# Designing a minibinder for a Brassica pectinesterase inhibitor domain

A binder for this Brassica pectinesterase inhibitor domain-containing protein faced a mixed chemical problem. The largely helical site placed leucines and methionines beside glutamines, threonines and charged residues, so covering its hydrophobic surface also meant accommodating polar groups.

Target sequence: MALAISQAEKTAVFVDETAKKDPTLKASFTECHKAYLAVVADLKSANVKLKLSPDTAHYDVRASNDKIRRVAELVGTNSDTASTTLKEMTMQMEKLLDLAAGAADAVDDDDENIHRRV

Starting binder, 69 residues: MSLAGLIEARDRLIELLEERTELFYNVALPNGLISEETVREMLSDFRDEIEELTAAIREREREERAAAA

Computed backbone of the complex, before any changes:
């Protein structure tokens, strides 16, 4: 979970800086920045829930994926290099979040070697 | 988490590190979109997590040896 949080935080910084530097991108990247800040909040919430109520952490990770997909939509019609780069970074972020969600599910359902021993 | 699950998670992170490295060095840096400092920080986070998973894999291997004894 820590990697996903740190990557989302650093991506939010990149998006905010780009919005400030390029007026033609300001509107779309400002919305993407808001979305990435919301992802950070969702992932921090999920990280706390993994300790207190592990089966509920999954929902916060899923909510962050919805926000990630919205970022891809916000920049998906743009053809400039900054927008296509953010789209690729965001698709990689989605894979990272899918890995984190799959790990949370595996903890609940995994009954391999630990649970099978006599 | 099982030993096999830890190894798969690390393998997936290594693949993502490679994908992000290619994007940054082939596209983002040459086009001046991102600083080399930011690239190094973001890639270092991946390497740090991969190292943590490697340590967790070693710990799990030790536990399975102990359980088999």
């Amino acid at each position: 979970m820590a990697l996903a949080i740190s990557q989302a935080e650093k991506t939010a910084v990149f998006v905010d800086e780009t919005a400030k530097k390029d007026p033609t991108l300001k509107a779309s990247f400002t919305e993407c920045h808001k979305a990435y800040l919301a992802v950070v909040a969702d992932l921090k919430s999920a990280n706390v829930k993994l300790k207190l109520s592990p089966d509920t952490a999954h929902y916060d990770v899923r909510a962050s994926n919805d926000k990630i997909r919205r970022v891809a939509e916000l920049v998906g019609t743009n053809s400039d290099t900054a927008s296509t780069t953010l789209k690729e970074m965001t698709m990689q972020m989605e894979k990272l979040l899918d890995l984190a969600a799959g790990a949370a599910d595996a903890v609940d359902d995994d009954d391999e070697n630990i649970h099978r021993r006599v | 988490m099982s030993l096999a699950g830890l190894i798969e998670a690390r393998d997936r992170l290594i693949e993502l590190l490679e994908e992000r490295t290619e994007l940054f060095y082939n596209v983002a840096l040459p086009n001046g979109l991102i600083s080399e400092e930011t690239v190094r920080e973001m890639l270092s986070d991946f390497r740090d997590e991969i190292e943590e998973l490697t340590a967790a894999i070693r710990e799990r291997e030790r536990e399975e040896r102990a359980a088999a004894a």

All structures and outcomes here were predicted by a model, and none was measured.

The binder had two helices joined by a loop. On the first, its Leu16 met the target's Gln92, Lys95 and Leu96, and its Leu23 met the target's Thr85, Glu88 and Met89. On the second, its Met42, Asp45 and Phe46 faced the target between Leu3 and Lys10. Each design was built from the running best and compared with it. Edits always name binder residues.

## Design 1

M1W, R20N, V27Q and N31Y ranked worse than the start. The binder's shorter Asn20 still hydrogen-bonded to the target's Gln92 but lost arginine's bonds to Gln7 and the Met89 backbone. New contacts, including Trp1 against the target's Ala103 and Ala106, apparently did not compensate.

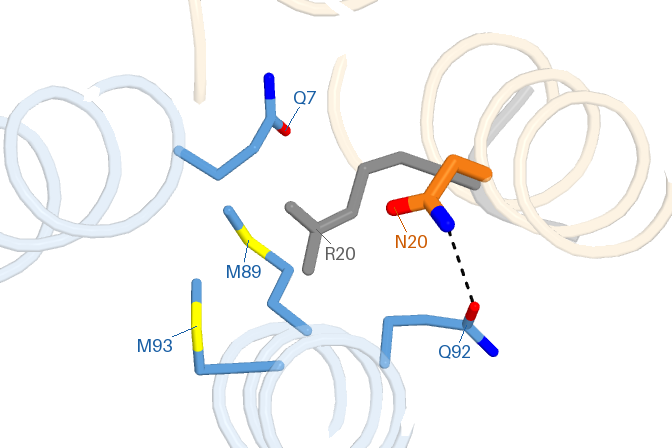
R20N near the target's Gln7, Met89 and Gln92, with the old side chain gray, the new one orange and target residues blue. The close-ups each come from a single predicted structure, whose polar contacts are dashed; only those that persist from model to model count as bonds in the text.

## Design 2

A9K, L23Y, L33I and E49M were predicted to impair binding greatly. The binder's Tyr23 gained hydrogen bonds to the target's Thr84 and Thr85 but gave up leucine's contact with Met89. Polar bonds may have been a poor exchange for hydrophobic cover.

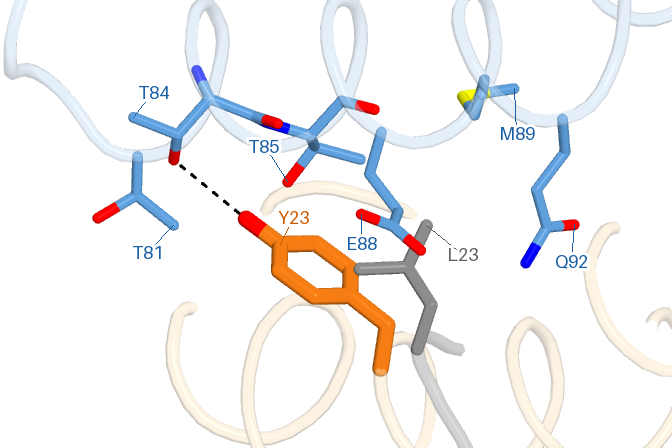
L23Y beside the target's Thr84, Thr85, Glu88 and Met89.

## Design 3

L13V, E37A and E63R ranked better, and this design became the running best. The binder's Val13 only grazed the target's Leu3 and Leu99, where leucine had packed, while its Asp45 gained a hydrogen bond to the target's Gln7. The other edited positions made no lasting contact. Removing glutamates might have suited this acidic target, but no edit was isolated.

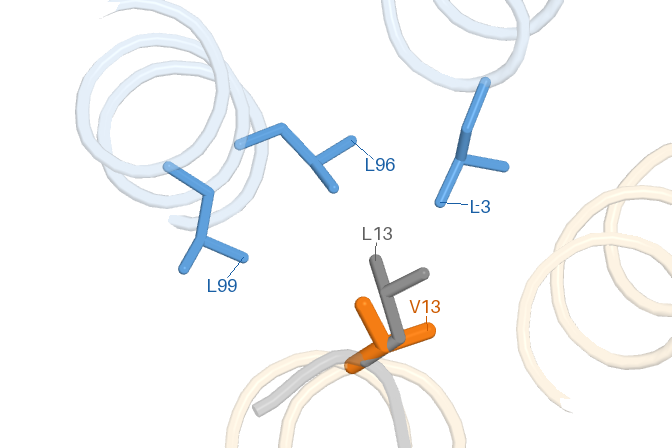
L13V facing the target's Leu3, Leu96 and Leu99.

## Design 4

With L16E, L23H and N31S, the design ranked far worse. The binder shifted. Its Glu16 formed a salt bridge with the target's Lys95 but left Leu96, and its His23 lost the target's Met89. Both edits put polar groups where leucines had covered hydrophobic surface, a plausible cost.

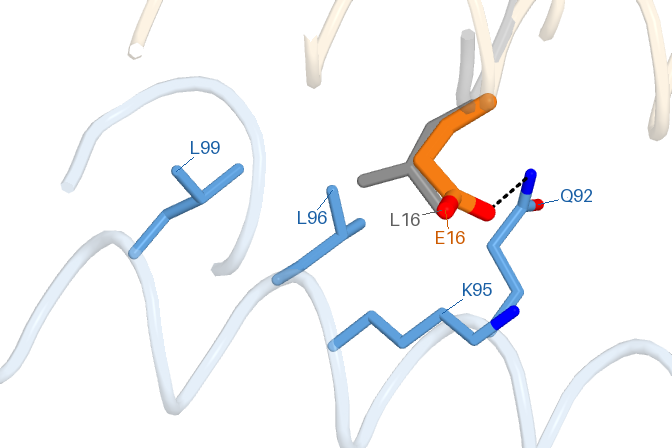
L16E near the target's Gln92, Lys95 and Leu96.

## Design 5

V13I, R20K, L33K and R60E also ranked far worse. The binder's Ile13 restored packing against the target's Leu3 and Leu99. However, its Lys20 kept a hydrogen bond only to the target's Gln7, and its Lys33 lost the target's Thr85. The pose moved, making the cause hard to assign.

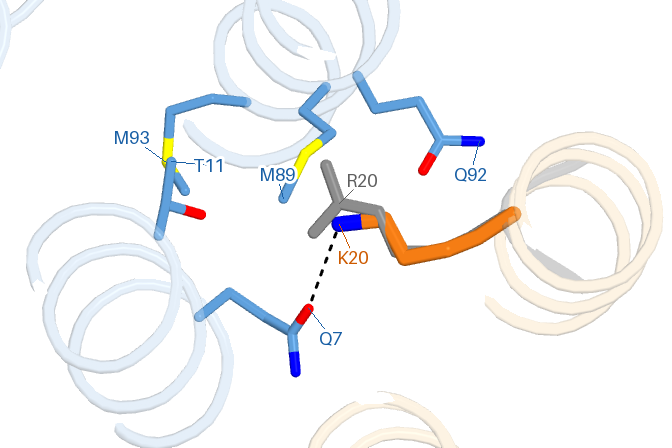
R20K among the target's Gln7, Met89 and Gln92.

## Design 6

L23Y, L33F, E41Q and E49R were predicted to impair binding severely. The model could not place the binder reliably, so no new contacts could be read. Aromatic rings may have fitted poorly where the binder's leucines had flanked the target's Thr85.

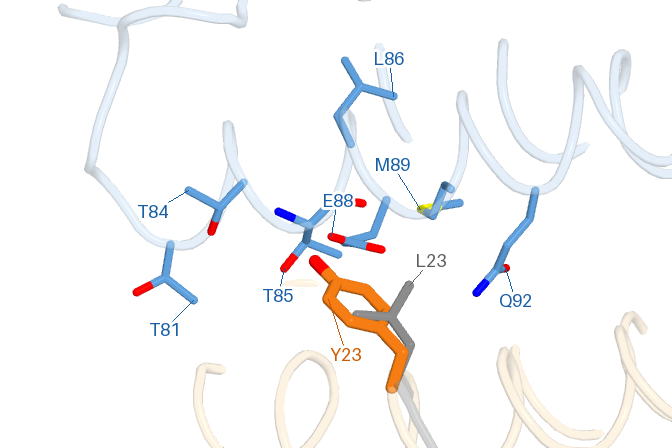
L23Y overlaid on the earlier pose, near the target's Thr85, Glu88 and Met89.

## Design 7

The combination of R20K, L23K, F46M and R60K ranked far worse. The binder's Lys23 formed a salt bridge with the target's Glu88 but left Thr85 and Met89. Its Lys20 also lost the target's Met89, and its Met46 no longer reached the target's Leu96. Charge pairing seemed unable to replace that packing.

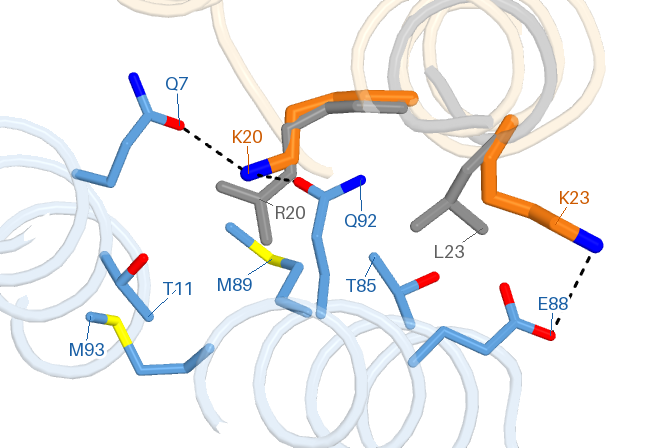
R20K and L23K around the target's Glu88, Met89 and Gln92.

## Design 8

A large impairment of binding was predicted for S2M, R12Y, V13W and L16T. The binder's Trp13 spread across the target's Leu3, Leu96 and Leu99, but its short Thr16 retained only the target's Gln92. Its Glu19 also lost the salt bridge to the target's Lys95. Added bulk may have disturbed the neighboring fit.

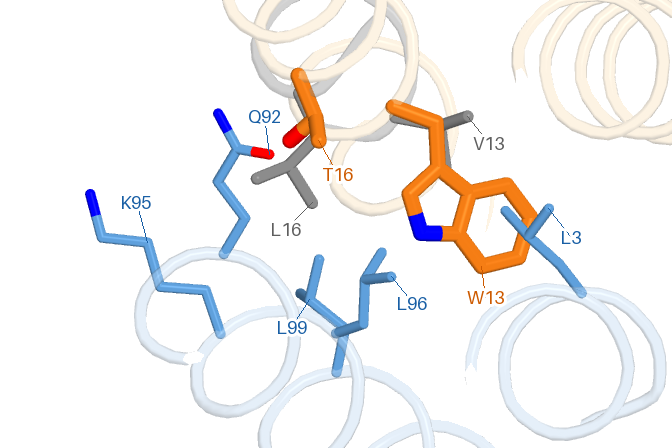
L16T and V13W opposite the target's Leu3, Gln92, Lys95, Leu96 and Leu99.

## Design 9

S2K, E19Y, R20L and L23N ranked far worse, and the predicted arrangement was too uncertain to interpret. The edits removed the binder side chains that had paired with the target's Lys95 and surrounded its Met89, perhaps too much to lose together.

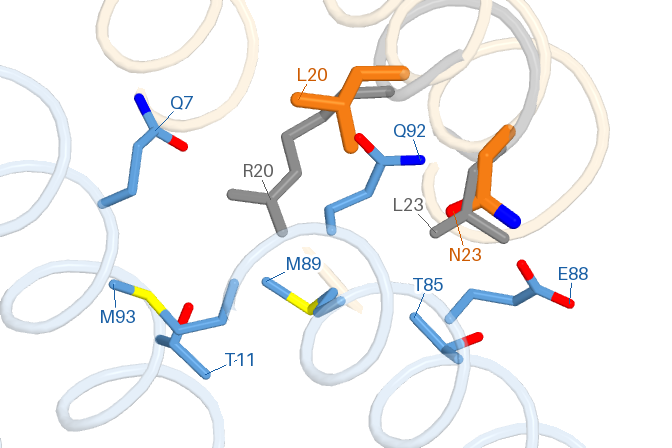
R20L and L23N near the target's Gln7, Thr85, Met89 and Gln92.

## Design 10

For M42L, F46L and R63V, the ranking was far worse. The binder's Leu42 kept methionine's contacts with the target's Gln7 and Lys10, while its Leu46 fell short of the target's Leu96. Shape may have mattered as well as hydrophobicity, though these modest contact changes hardly explained so large a drop.

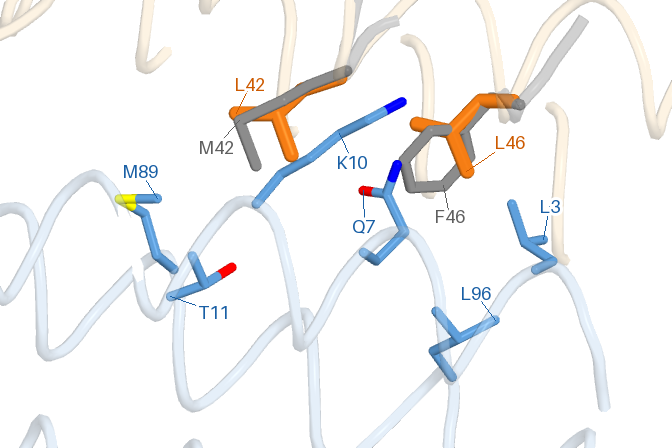
M42L and F46L beside the target's Leu3, Gln7, Lys10 and Leu96.

## Design 11

R12W, V27Q, N31S and D45S were predicted to impair binding sharply. The binder's Ser45 kept a hydrogen bond to the target's Ser6 but lost the bond to Gln7 and, being uncharged, the salt bridge to Lys10. Its Trp12 moved off the target's Leu99. Gln27's new bonds to the target's Thr84 and Thr85 evidently did not offset the changes.

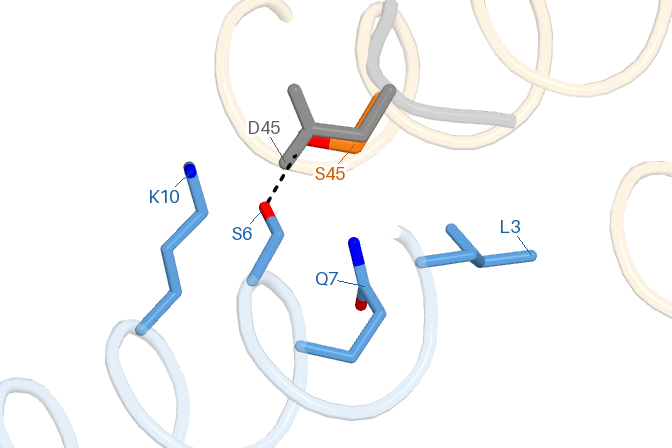
D45S near the target's Ser6, Gln7 and Lys10.

## Design 12

R20D, L23Y and M42H ranked far worse, with no dependable binding geometry. The binder's Arg20 and Met42 had both contacted the target's Gln7. Reversing one's charge and making the other polar, while also replacing Leu23, may have unsettled both helices' contacts.

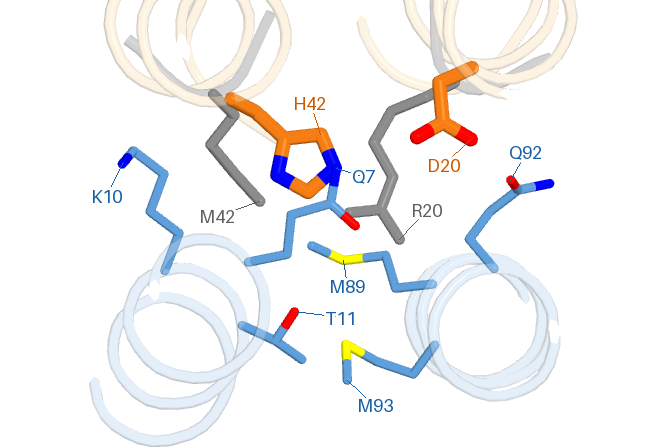
R20D and M42H around the target's Gln7, Lys10, Met89 and Gln92.

## Design 13

S2N, A9G, D48R and L53Y were predicted to improve binding and were carried into the new running best. The binder's Gly9 and Tyr53 lay lightly against the target's Leu99, its Asn2 brushed the target's Asp110, and its Met1 gained contact with the target's Ala106. Arg48 had no persistent partner but made the binder less negative. These small changes did not single out a cause.

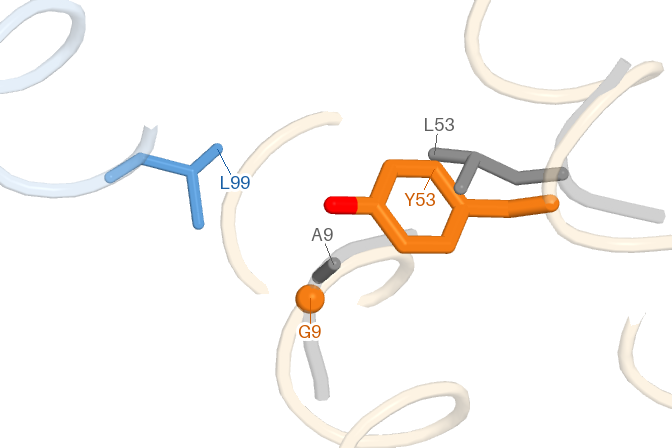
A9G and L53Y near the target's Leu99.

## Design 14

N2H, R12I, V27L and F46L ranked worse. The binder's Ile12 preserved contact with the target's Leu99, and its Leu27 settled against the target's Thr81. Its Leu46, however, held only the target's Leu3, losing Gln7 and Leu96, which suggested that phenylalanine's broad ring filled this space better.

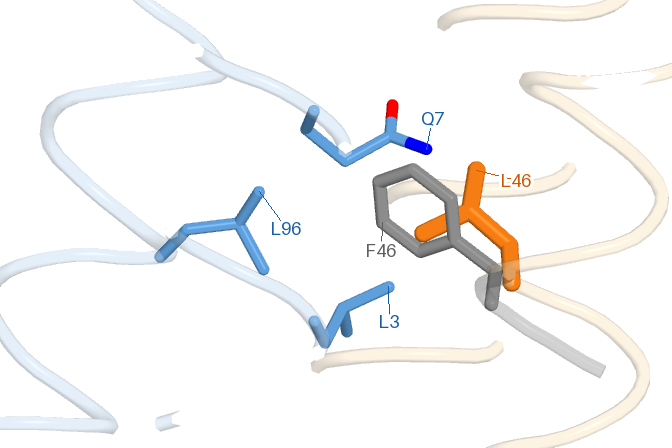
F46L facing the target's Leu3, Gln7 and Leu96.

## Design 15

The design with N2H, V13R and E41K ranked far worse and could not be positioned with confidence. The binder's Val13 had touched the target's Leu3, and arginine would bring charge into that hydrophobic patch. Lys41 might also have repelled the target's Lys10.

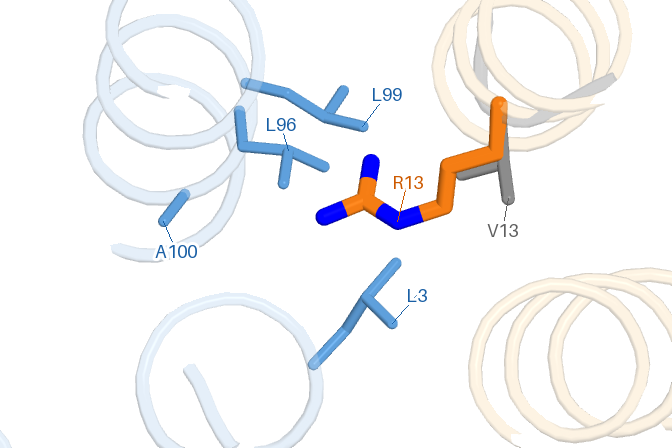
V13R overlaid on the earlier pose, near the target's Leu3, Leu96 and Leu99.

## Design 16

M1R, E19T, G32Y and M42T were predicted to impair binding heavily. No trustworthy pose emerged. The edits removed the binder's charge partner for the target's Lys95 and both methionines, which had covered the target's Ala103, Ala106, Gln7 and Lys10. Replacing the loop glycine might also have strained the binder.

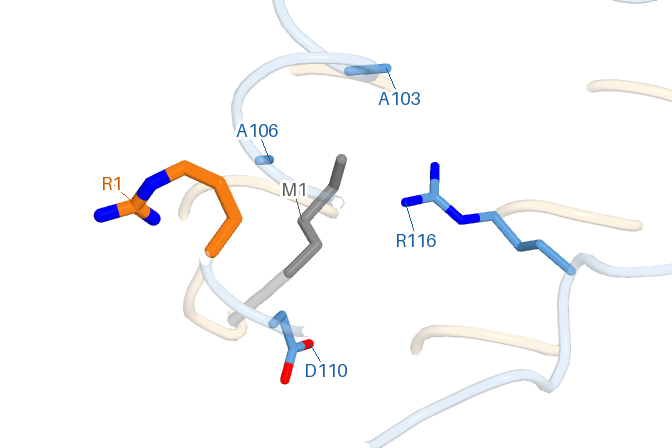
M1R overlaid on the earlier pose, near the target's Ala103, Ala106 and Asp110.

## Design 17

M1Y, N2S, E19R and F46M ranked far worse. The binder's Tyr1 preserved methionine's contacts, so the cost more likely lay elsewhere. Its Arg19 paired with the target's Glu88 in place of glutamate's bridge to Lys95, and its Met46 lost the target's Leu96.

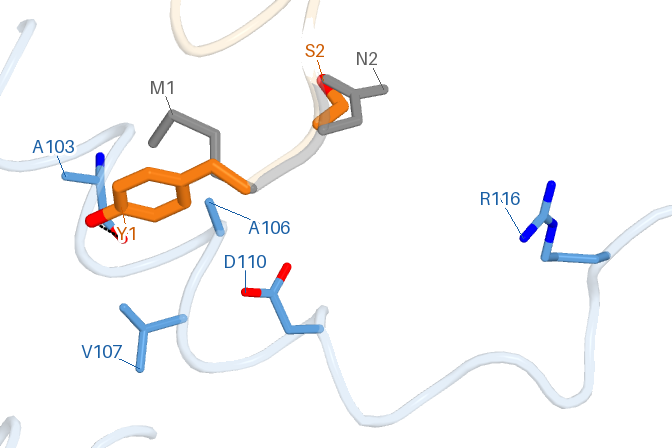
M1Y and N2S beside the target's Ala103, Ala106 and Asp110.

## Design 18

R20S, N26T and E61K ranked about the same, and the running best was retained. The binder's Ser20 lost all of arginine's hydrogen bonds, and its Leu23 and Phe46 lost the target's Met89 and Leu96, respectively. Its Ile34 gained the target's Phe14 and Met89, perhaps compensating. None of those lost contacts could therefore be considered indispensable.

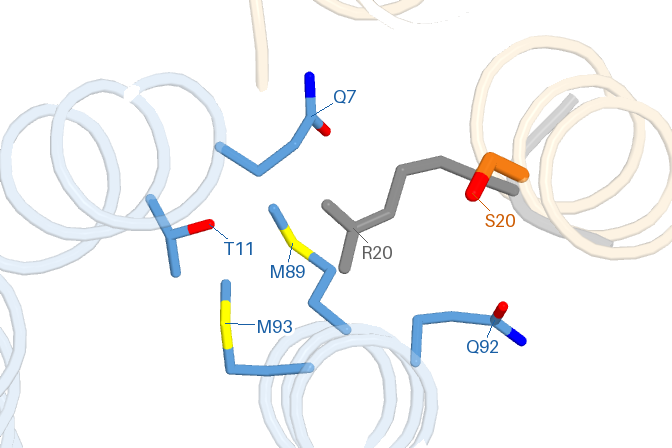
R20S near the target's Gln7, Met89 and Gln92.

## What this target wanted from a binder

Design 13 was the overall best, carrying S2N, A9G, L13V, E37A, D48R, L53Y and E63R. It ranked far better than the start, with a confidently predicted interface.

Final sequence: MNLAGLIEGRDRVIELLEERTELFYNVALPNGLISEATVREMLSDFRREIEEYTAAIRERERRERAAAA

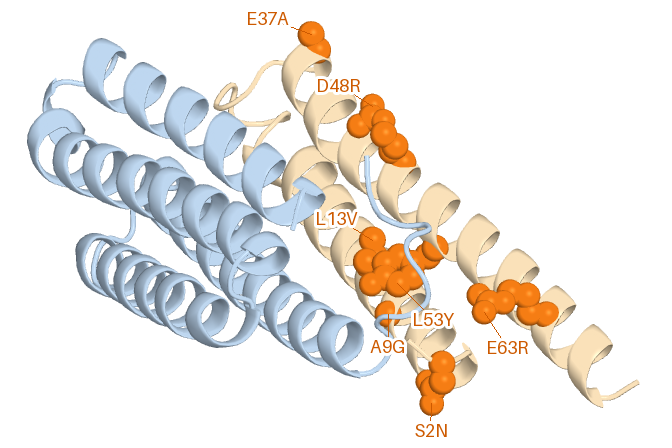
The final complex, with the target pale blue, the binder pale orange and side chains differing from the start as orange spheres.

Because edits came in groups, each preference remained an inference. The predictions favored hydrophobic binder residues of particular shapes: Leu16 against the target's Lys95 and Leu96, Leu23 against its Thr85, Glu88 and Met89, Leu33 against its Thr81, Ala82 and Thr85, Met42 against its Gln7 and Lys10, and Phe46 against its Leu3, Gln7 and Leu96. They also favored acidic side chains at binder positions 19 and 45, opposite the target's Lys95 and Lys10. The binder's Arg20 linked the target's Gln7, Met89 and Gln92, although serine was tolerated there in one combination.

The predictions argued against polar or aromatic replacements for the binder's Leu23, polar ones for Leu16, smaller side chains at Phe46, and bulk or charge at Val13. Gains came from designs that kept the central interface residues and changed their surroundings.